Designing a minibinder for a DUF1579 domain-containing protein

The target is a DUF1579 domain-containing protein from Bacteroidota.

Target sequence: MKNKSFLFLFLVCSTTYLTAQTPNSNYKLTNEFVNFFVGSWAGDGEFPNGKKISANLTFELTLDSSWISYEHTDKLPNRYKALSMWGVDMLSGQFVAYTFDNFHGHRKFVSDGWKDNKLILTTNEYYPQRGLLFQHFIYEKLTDKSFKMTYETSKDGITWKLGDFLVFSKK

Starting binder sequence: MEKLTYEEVAEIVDELVKELENTEDEEEKKELLEQIAYYYVLYAKQDKSDDFSLVYYITNMYMYAKELVEQ

The predicted pose of the binder on its target:
């Protein structure tokens, strides 16, 4: 006696439940997340071969608290510079980052957001001579005033190769 | 032609940059920049490497080398 009605009710509840779990377009960046990153940071790190890298980051809350903008400036001898915008995409509800730099033009990243003191930005880009390439920028809180930033790449989205890392301290 | 490894190319470029930093003669500086540019074109621009860490490293070193020569 519990056949068609139960299946119909279960299906309706499942559909409603799934749509209610989608993040809303009016989400703001959480206060914890914003308060941790906003400010100025200096960092030191390494390439996989042990050669040194240093950079400065500056994070600012902007556009009526809708976005974090940040500048990344490598120190000599490195010349890399980037501007990035972090926020929540209104249509998808997903955490997104738009990054413009002096080496690669621009990249769009998506993320599951700030979880367990870690933000993982992921993109995949097609390169005519390399094929599909997956990229991670990983920001991992170490203390209330430090985080590790890791860049890594993958050909299959499963096995990741280190690009470099830096440990940043808040100024 | 067999591609050099990340470590091999990075070491070659690192030594060229160090030599450029310690060179005062303008013609020798230009020759060193041309050698660095060879690795930049081959491994960073023409994408002879699957290693983006190498592309990032070489691009940084090439831009730095240009600054040293053009200052």
């Amino acid at each position: 006696m519990k056949n068609k009605s139960f299946l119909f009710l279960f299906l309706v509840c499942s559909t409603t439940y799934l749509t209610a779990q989608t993040p809303n377009s009016n989400y703001k960046l959480t206060n914890e997340f914003v308060n941790f990153f906003v400010g100025s940071w200096a960092g030191d790190g390494e390439f996989p071969n042990g050669k040194k890298i240093s950079a400065n980051l500056t994070f600012e809350l902007t556009l009526d608290s809708s976005w974090i903008s940040y500048e990344h400036t490598d120190k000599l001898p490195n010349r890399y510079k980037a501007l990035s915008m972090w926020g929540v995409d209104m249509l998808s509800g997903q955490f997104v980052a738009y990054t413009f730099d002096n080496f690669h033009g621009h990249r769009k990243f998506v993320s599951d957001g700030w979880k367990d003191n870690k933000l993982i930005l992921t993109t995949n880009e097609y390169y005519p001579q390399r094929g599909l390439l997956f990229q991670h920028f990983i920001y991992e809180k170490l203390t209330d005033k430090s985080f590790k930033m890791t860049y890594e790449t993958s050909k299959d989205g499963i096995t990741w190769k280190l690009g470099d890392f830096l440990v940043f301290s808040k100024k | 032609m067999e591609k050099l490894t990340y470590e091999e190319v990075a070491e070659i470029v690192d030594e060229l940059v160090k030599e450029l930093e310690n060179t005062e003669d303008e013609e020798e500086k230009k020759e060193l920049l041309e050698q660095i540019a060879y690795y930049y074109v081959l491994y960073a621009k023409q994408d002879k490497s699957d290693d983006f860490s190498l592309v990032y490293y070489i691009t940084n070193m090439y831009m730095y080398a240009k600054e040293l020569v053009e200052q």

Every structure and outcome described here is a computed prediction, and no affinity has been measured.

We begin with the starting binder as the reference and make the substitution Glu11→Lys, which is predicted to be neutral. Glu11, in the binder's first helix, forms a salt bridge with the target's Lys51. Lysine reverses the charge and finds no lasting partner on the target. Since that costs little, this salt bridge appears dispensable. The reference stays as it is.

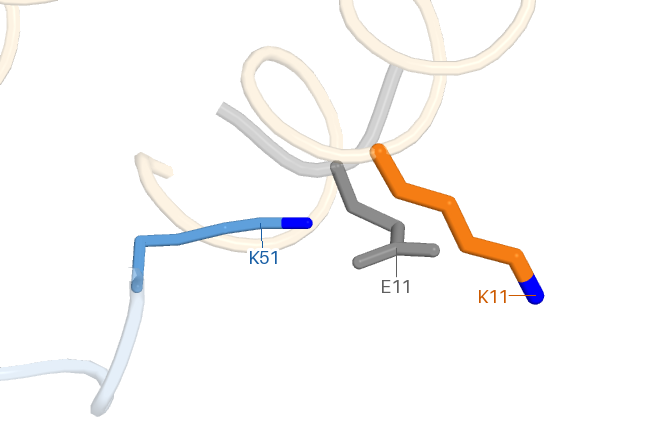
Glu11→Lys near the target's Lys51, with the old side chain in gray, the new one in orange and target residues in blue. Dashes in these pictures mark polar contacts in a single prediction; the text follows the consensus of the predictions, so the two can differ.

One residue earlier, Ala10→Lys is predicted to be strongly deleterious. The binder's small alanine rests against the target's Lys51, and with lysine in its place the complex cannot be modelled reliably. A long, positive side chain may crowd Lys51 or repel it, though we have no trustworthy structure to tell us which. We keep Ala10.

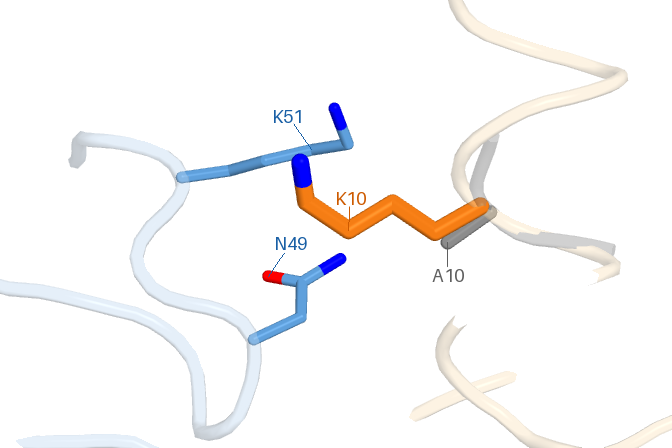
Ala10→Lys, with the variant laid onto the earlier design's pose beside the target's Asn49 and Lys51.

Moving to the binder's third helix, we try Ser53→Ala, and predicted affinity falls. The serine lies against the target's Pro48 and Gly163 and hydrogen-bonds to the backbone of Gly163. Alanine still touches the glycine but gives up the rest. The two side chains differ only by a hydroxyl, which suggests that this group helps fasten the helix to the target's backbone. Ser53 stays.

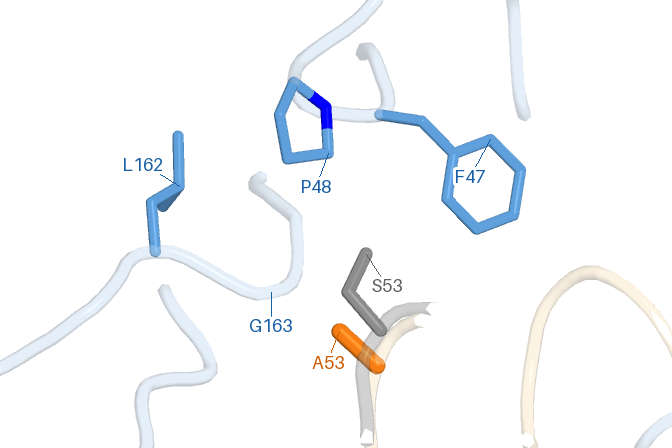
Ser53→Ala among the target's Phe47, Pro48, Leu162 and Gly163.

Back in the first helix, Asp14→Gln is predicted to be harmless. The aspartate touches the target's Lys51 and forms a salt bridge with it, while glutamine keeps the contact and offers a hydrogen bond instead. An uncharged polar partner seems to serve Lys51 about as well, although contacts also shift elsewhere. With nothing gained, the reference is unchanged.

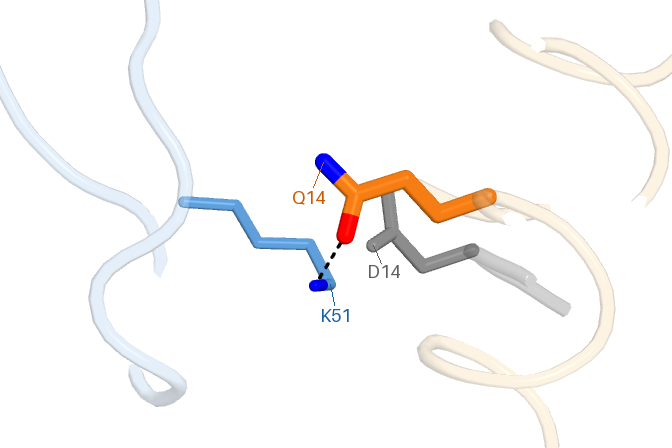
Asp14→Gln beside the target's Lys51.

The next design carries Glu11→Asp, and predicted affinity holds about level. The shorter acid still makes a salt bridge with the target's Lys51. Elsewhere, the binder's Asp50 loses its salt bridge to the target's Lys155, with no evident net cost. Position 11 has now tolerated both a shorter side chain and an opposite charge, and we leave it as glutamate.

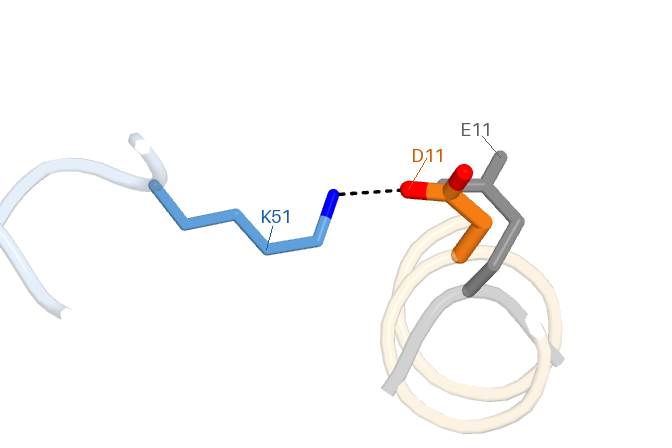
Glu11→Asp beside the target's Lys51.

With Asn60→Gln, in the third helix, predicted affinity falls sharply. The binder's asparagine sits against the target's Asn78 and Phe103 and hydrogen-bonds to the backbone of Arg79 and Tyr80. The glutamine design yields no dependable binding arrangement. Glutamine has the same amide on a chain one carbon longer, so the likely problem is reach: backbone partners have little freedom to follow a displaced amide. We retain Asn60.

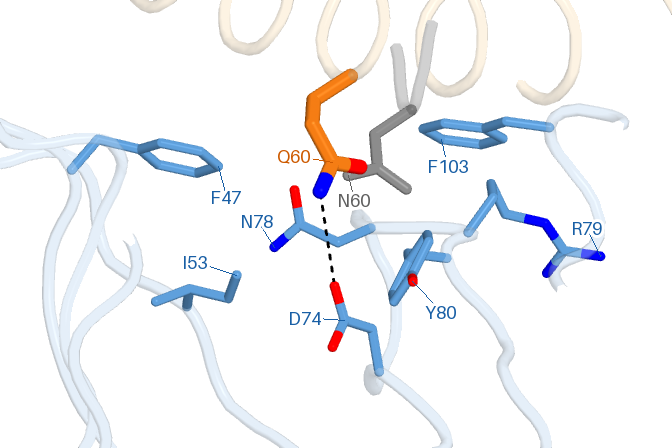
Asn60→Gln among target residues including Asn78, Arg79, Tyr80 and Phe103.

In the loop before the third helix, Asp50→Ala is predicted to be harmful. The binder's aspartate lies against the target's Lys155 and pairs with its charge. Alanine cannot make such a pair, and the prediction no longer settles on a convincing complex. The acid may help locate this loop on the target, or it may support the loop's own shape. It remains in the reference.

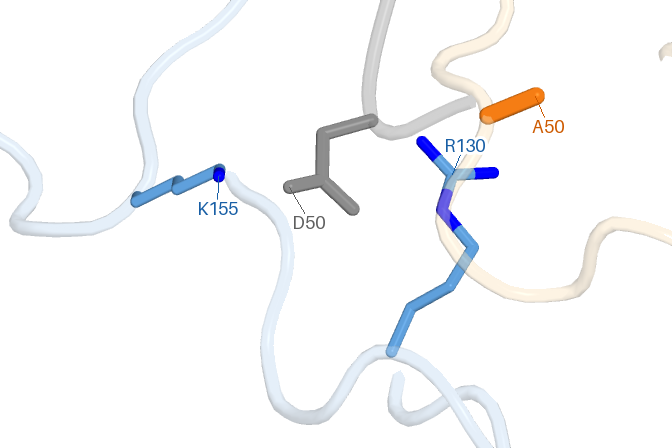
Asp50→Ala near the target's Arg130 and Lys155.

For Glu67→Gln, toward the end of the third helix, the predicted effect is negative. The binder's glutamate forms a salt bridge with the target's Arg79, and with glutamine the binder's placement becomes uncertain. These side chains are nearly the same size and shape, so the charge is probably what matters. We keep Glu67.

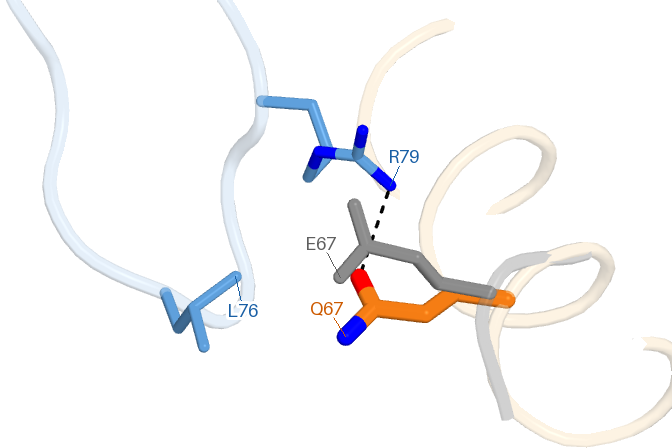
Glu67→Gln near the target's Leu76 and Arg79.

At the start of the third helix, Phe52→Val is predicted to be beneficial. The binder's phenylalanine leans on the target's Tyr127, Arg130 and Leu133. Valine meets a different patch, the strand residues Tyr151 and Thr153. A few contacts disappear elsewhere, including that of the binder's Tyr57 with the target's Phe47. A compact hydrophobic group may simply seat this end of the helix more comfortably than a ring does. This design becomes the reference.

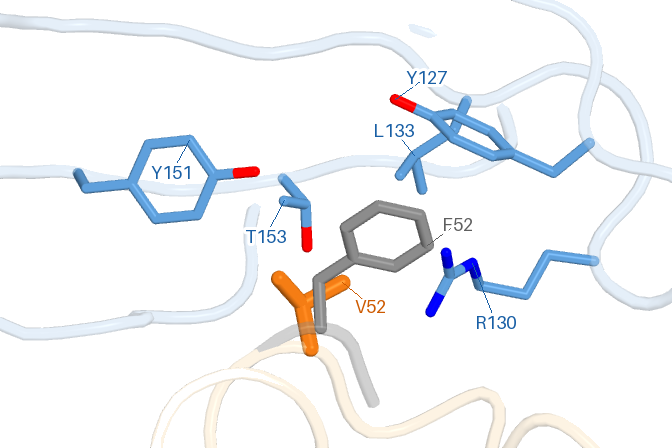
Phe52→Val among the target's Tyr127, Arg130, Leu133, Tyr151 and Thr153.

On that background we introduce Glu7→Pro, and predicted affinity rises. Glu7, near the start of the first helix, rests against the target's Asn49, whereas proline only grazes it. The binder's Tyr56 also loses contact with the target's Ile53. These changes do not explain the gain. Proline is often comfortable in the first turn of a helix and might steady the binder there, but that is conjecture. The reference now carries Pro7 and Val52.

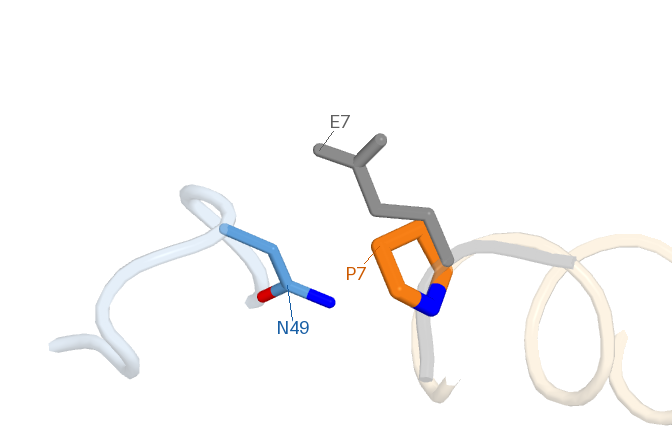
Glu7→Pro beside the target's Asn49.

In the binder's loop, Lys48→Val is predicted to be deleterious. Lysine just brushes the target's Gln129, and valine sits against it more fully. Its neighbours, however, give up contacts: the binder's Asp47 draws away from the target's Tyr127 and Arg130, and the binder's Ser49 loses its backbone hydrogen bond to Arg130. A branched side chain may bend the loop in a way that outweighs the local gain. We keep Lys48.

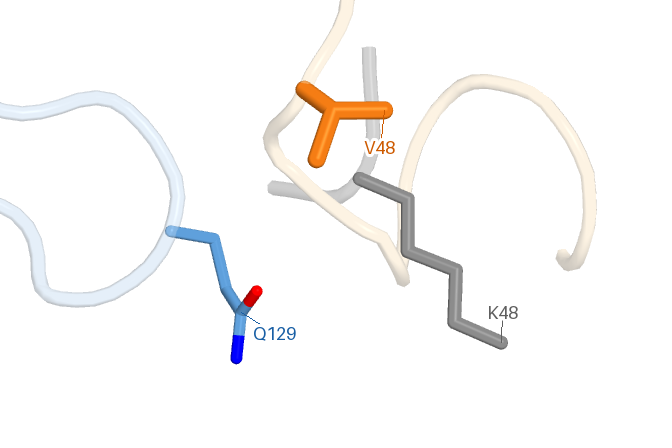
Lys48→Val beside the target's Gln129.

Next comes Val52→Phe, and the predicted effect is strongly negative. The ring returns to the target's Tyr127, Arg130 and Leu133, keeping the contact with Thr153 but losing Tyr151. Meanwhile, the salt bridges from the binder's Asp47 to the target's Arg130 and from the binder's Asp50 to the target's Lys155 both break. Its bulk plausibly displaces the neighbouring loop. Valine has now been favored with either glutamate or proline at position 7, and it stays.

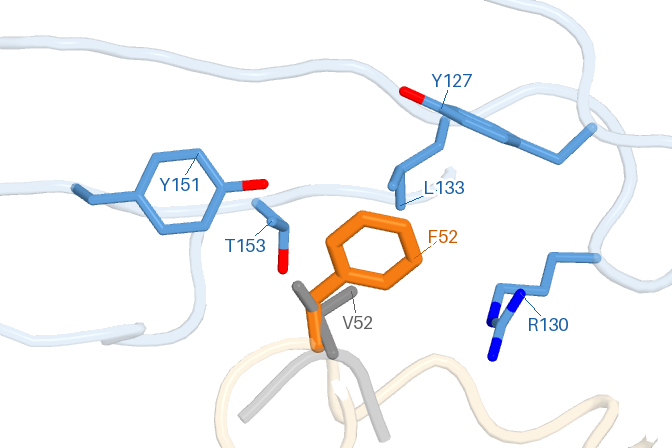
Val52→Phe among the target's Tyr127, Arg130, Leu133, Tyr151 and Thr153.

One turn along that helix, Tyr56→Val is predicted to be very harmful. The binder's tyrosine nestles among the target's Phe47, Tyr80 and Phe103 and hydrogen-bonds to Asp74. Valine reaches only Phe47, and the binder's Ser53 loses its hydrogen bond to the target's Gly163 backbone. This aromatic cluster seems to need a large side chain to fill it, though we cannot separate the value of the ring from that of its hydroxyl. Tyr56 is retained.

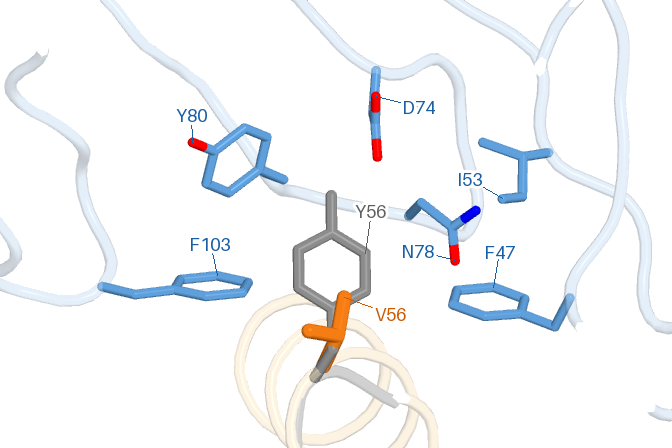
Tyr56→Val among target residues including Phe47, Asp74, Tyr80 and Phe103.

We return to the loop with Asp50→Ser, and predicted affinity falls. The contact and salt bridge with the target's Lys155 give way to a hydrogen bond from the serine's backbone to the target's Arg130. The binder's Asp47 loses its salt bridge to Arg130, while the binder's Asp51 gains one to the target's Lys161. Neither alanine nor serine has matched aspartate, which suggests a preference for negative charge beside these basic residues. We keep Asp50.

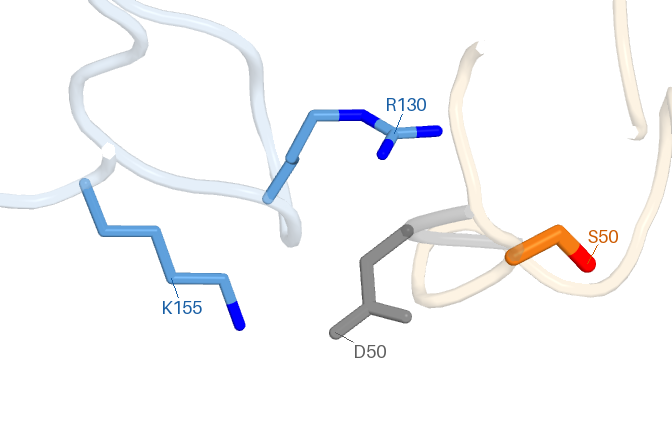
Asp50→Ser near the target's Arg130 and Lys155.

In the same loop, Lys48→Glu is predicted to be harmful. Where lysine only skims the target's Gln129, glutamate lies against the target's Arg130, with a salt bridge and a backbone hydrogen bond. As in the valine design, though, the binder's Asp47 loses close contact with the target's Tyr127 and Arg130. Both substitutions may disturb the loop, but the contacts give no firm explanation. An attractive new charge pair need not improve the whole interface, and Lys48 stays.

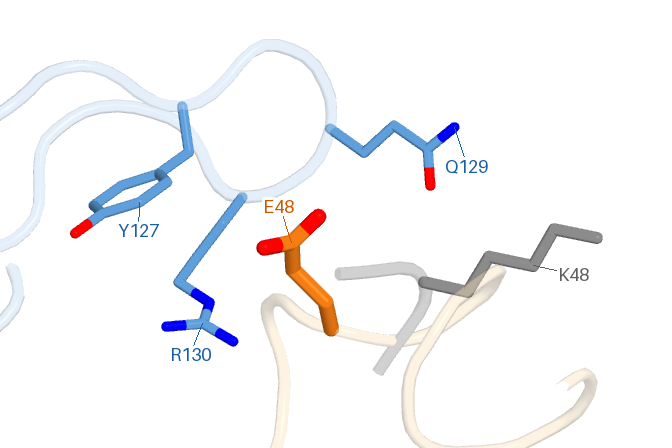
Lys48→Glu near the target's Tyr127, Gln129 and Arg130.

Near the start of the first helix, Tyr6→Ile is predicted to be helpful. The binder's tyrosine touches the target's Asn49 and Lys51, while isoleucine makes no persistent contact. Elsewhere, the binder's Asp14 gains contact with the target's Lys51, and the binder's Lys48 with the target's Gln129. Yet the binder's Lys18 comes near the like-charged Lys51, and the binder's Ala10 and Asp47 lose contacts. Removing the ring may let the binder settle differently, but this mixed picture leaves the cause unclear. This design becomes the reference.

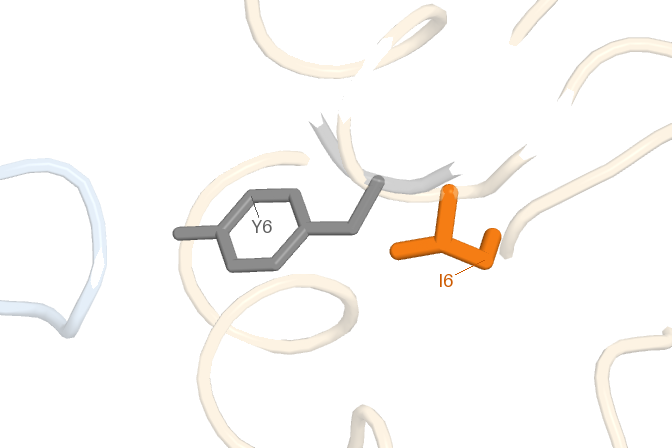
Tyr6→Ile, with the old binder laid onto the new pose and no target residue close enough to be drawn.

With Met61→Lys, in the third helix, predicted affinity drops steeply. The binder's methionine rests against the target's Pro77, a natural pairing of nonpolar surfaces. Lysine holds no stable contact there, and the binder's Asp14 and Ser53 lose close contact with the target's Lys51 and Asp164, respectively. A charged tip probably makes a poor cover for the proline ring. We keep Met61.

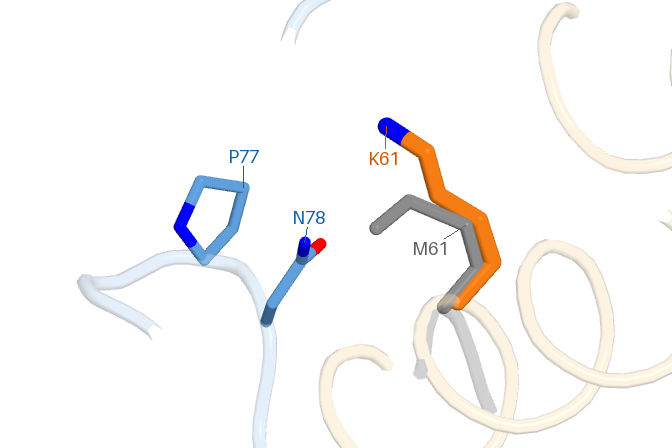
Met61→Lys near the target's Pro77 and Asn78.

The best design overall therefore carries Tyr6→Ile, Glu7→Pro and Phe52→Val. Its predicted binding is far better than that of the starting binder, and its interface is modelled with confidence.

Final binder sequence: MEKLTIPEVAEIVDELVKELENTEDEEEKKELLEQIAYYYVLYAKQDKSDDVSLVYYITNMYMYAKELVEQ

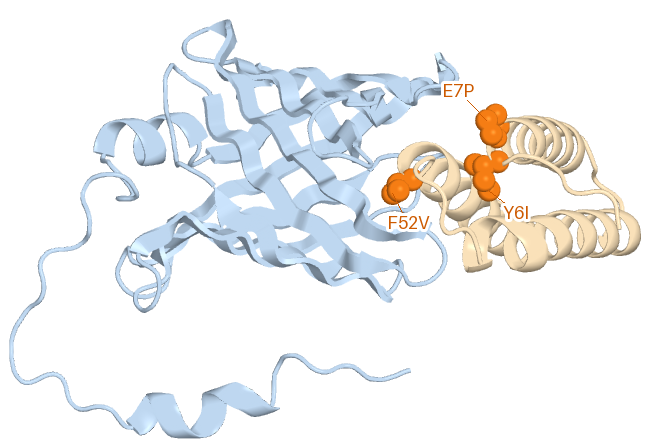
The whole final complex, with the target in pale blue, the binder in pale orange and the side chains that differ from the start as orange spheres.

So what does this target want from a binder? The predictions favor an interface carried mainly by the third helix. They favor compact valine at binder position 52, against the target's Tyr151 and Thr153, and large aromatic tyrosine at 56, against the target's Tyr80 and Phe103. Position 53 prefers serine's hydroxyl, which in the final model hydrogen-bonds to the target's Asp164. Position 60 needs the short amide of asparagine for the backbone of the target's Arg79 and Tyr80. Position 61 suits nonpolar methionine over the target's Pro77, and 67 an acid facing the target's Arg79. The binder's Leu54, Tyr57, Thr59, Met63 and Tyr64 also line this face, but their preferences are untested.

In the preceding loop, the predictions favor lysine at 48 and aspartate at 50, which ends up touching the target's Lys155 and forming a salt bridge with Lys161. The first helix is more tolerant: charge matters little in the substitutions tried at 11 and 14, and isoleucine at 6 and proline at 7 are favored despite little direct contact.

The predictions argue against lysine at 10 or 61, phenylalanine at 52, shrinking Tyr56, lengthening Asn60, and removing the hydroxyl at 53 or the charge at 50 or 67. Above all, they favor side chains that fit their site, even when an alternative touches more of the target.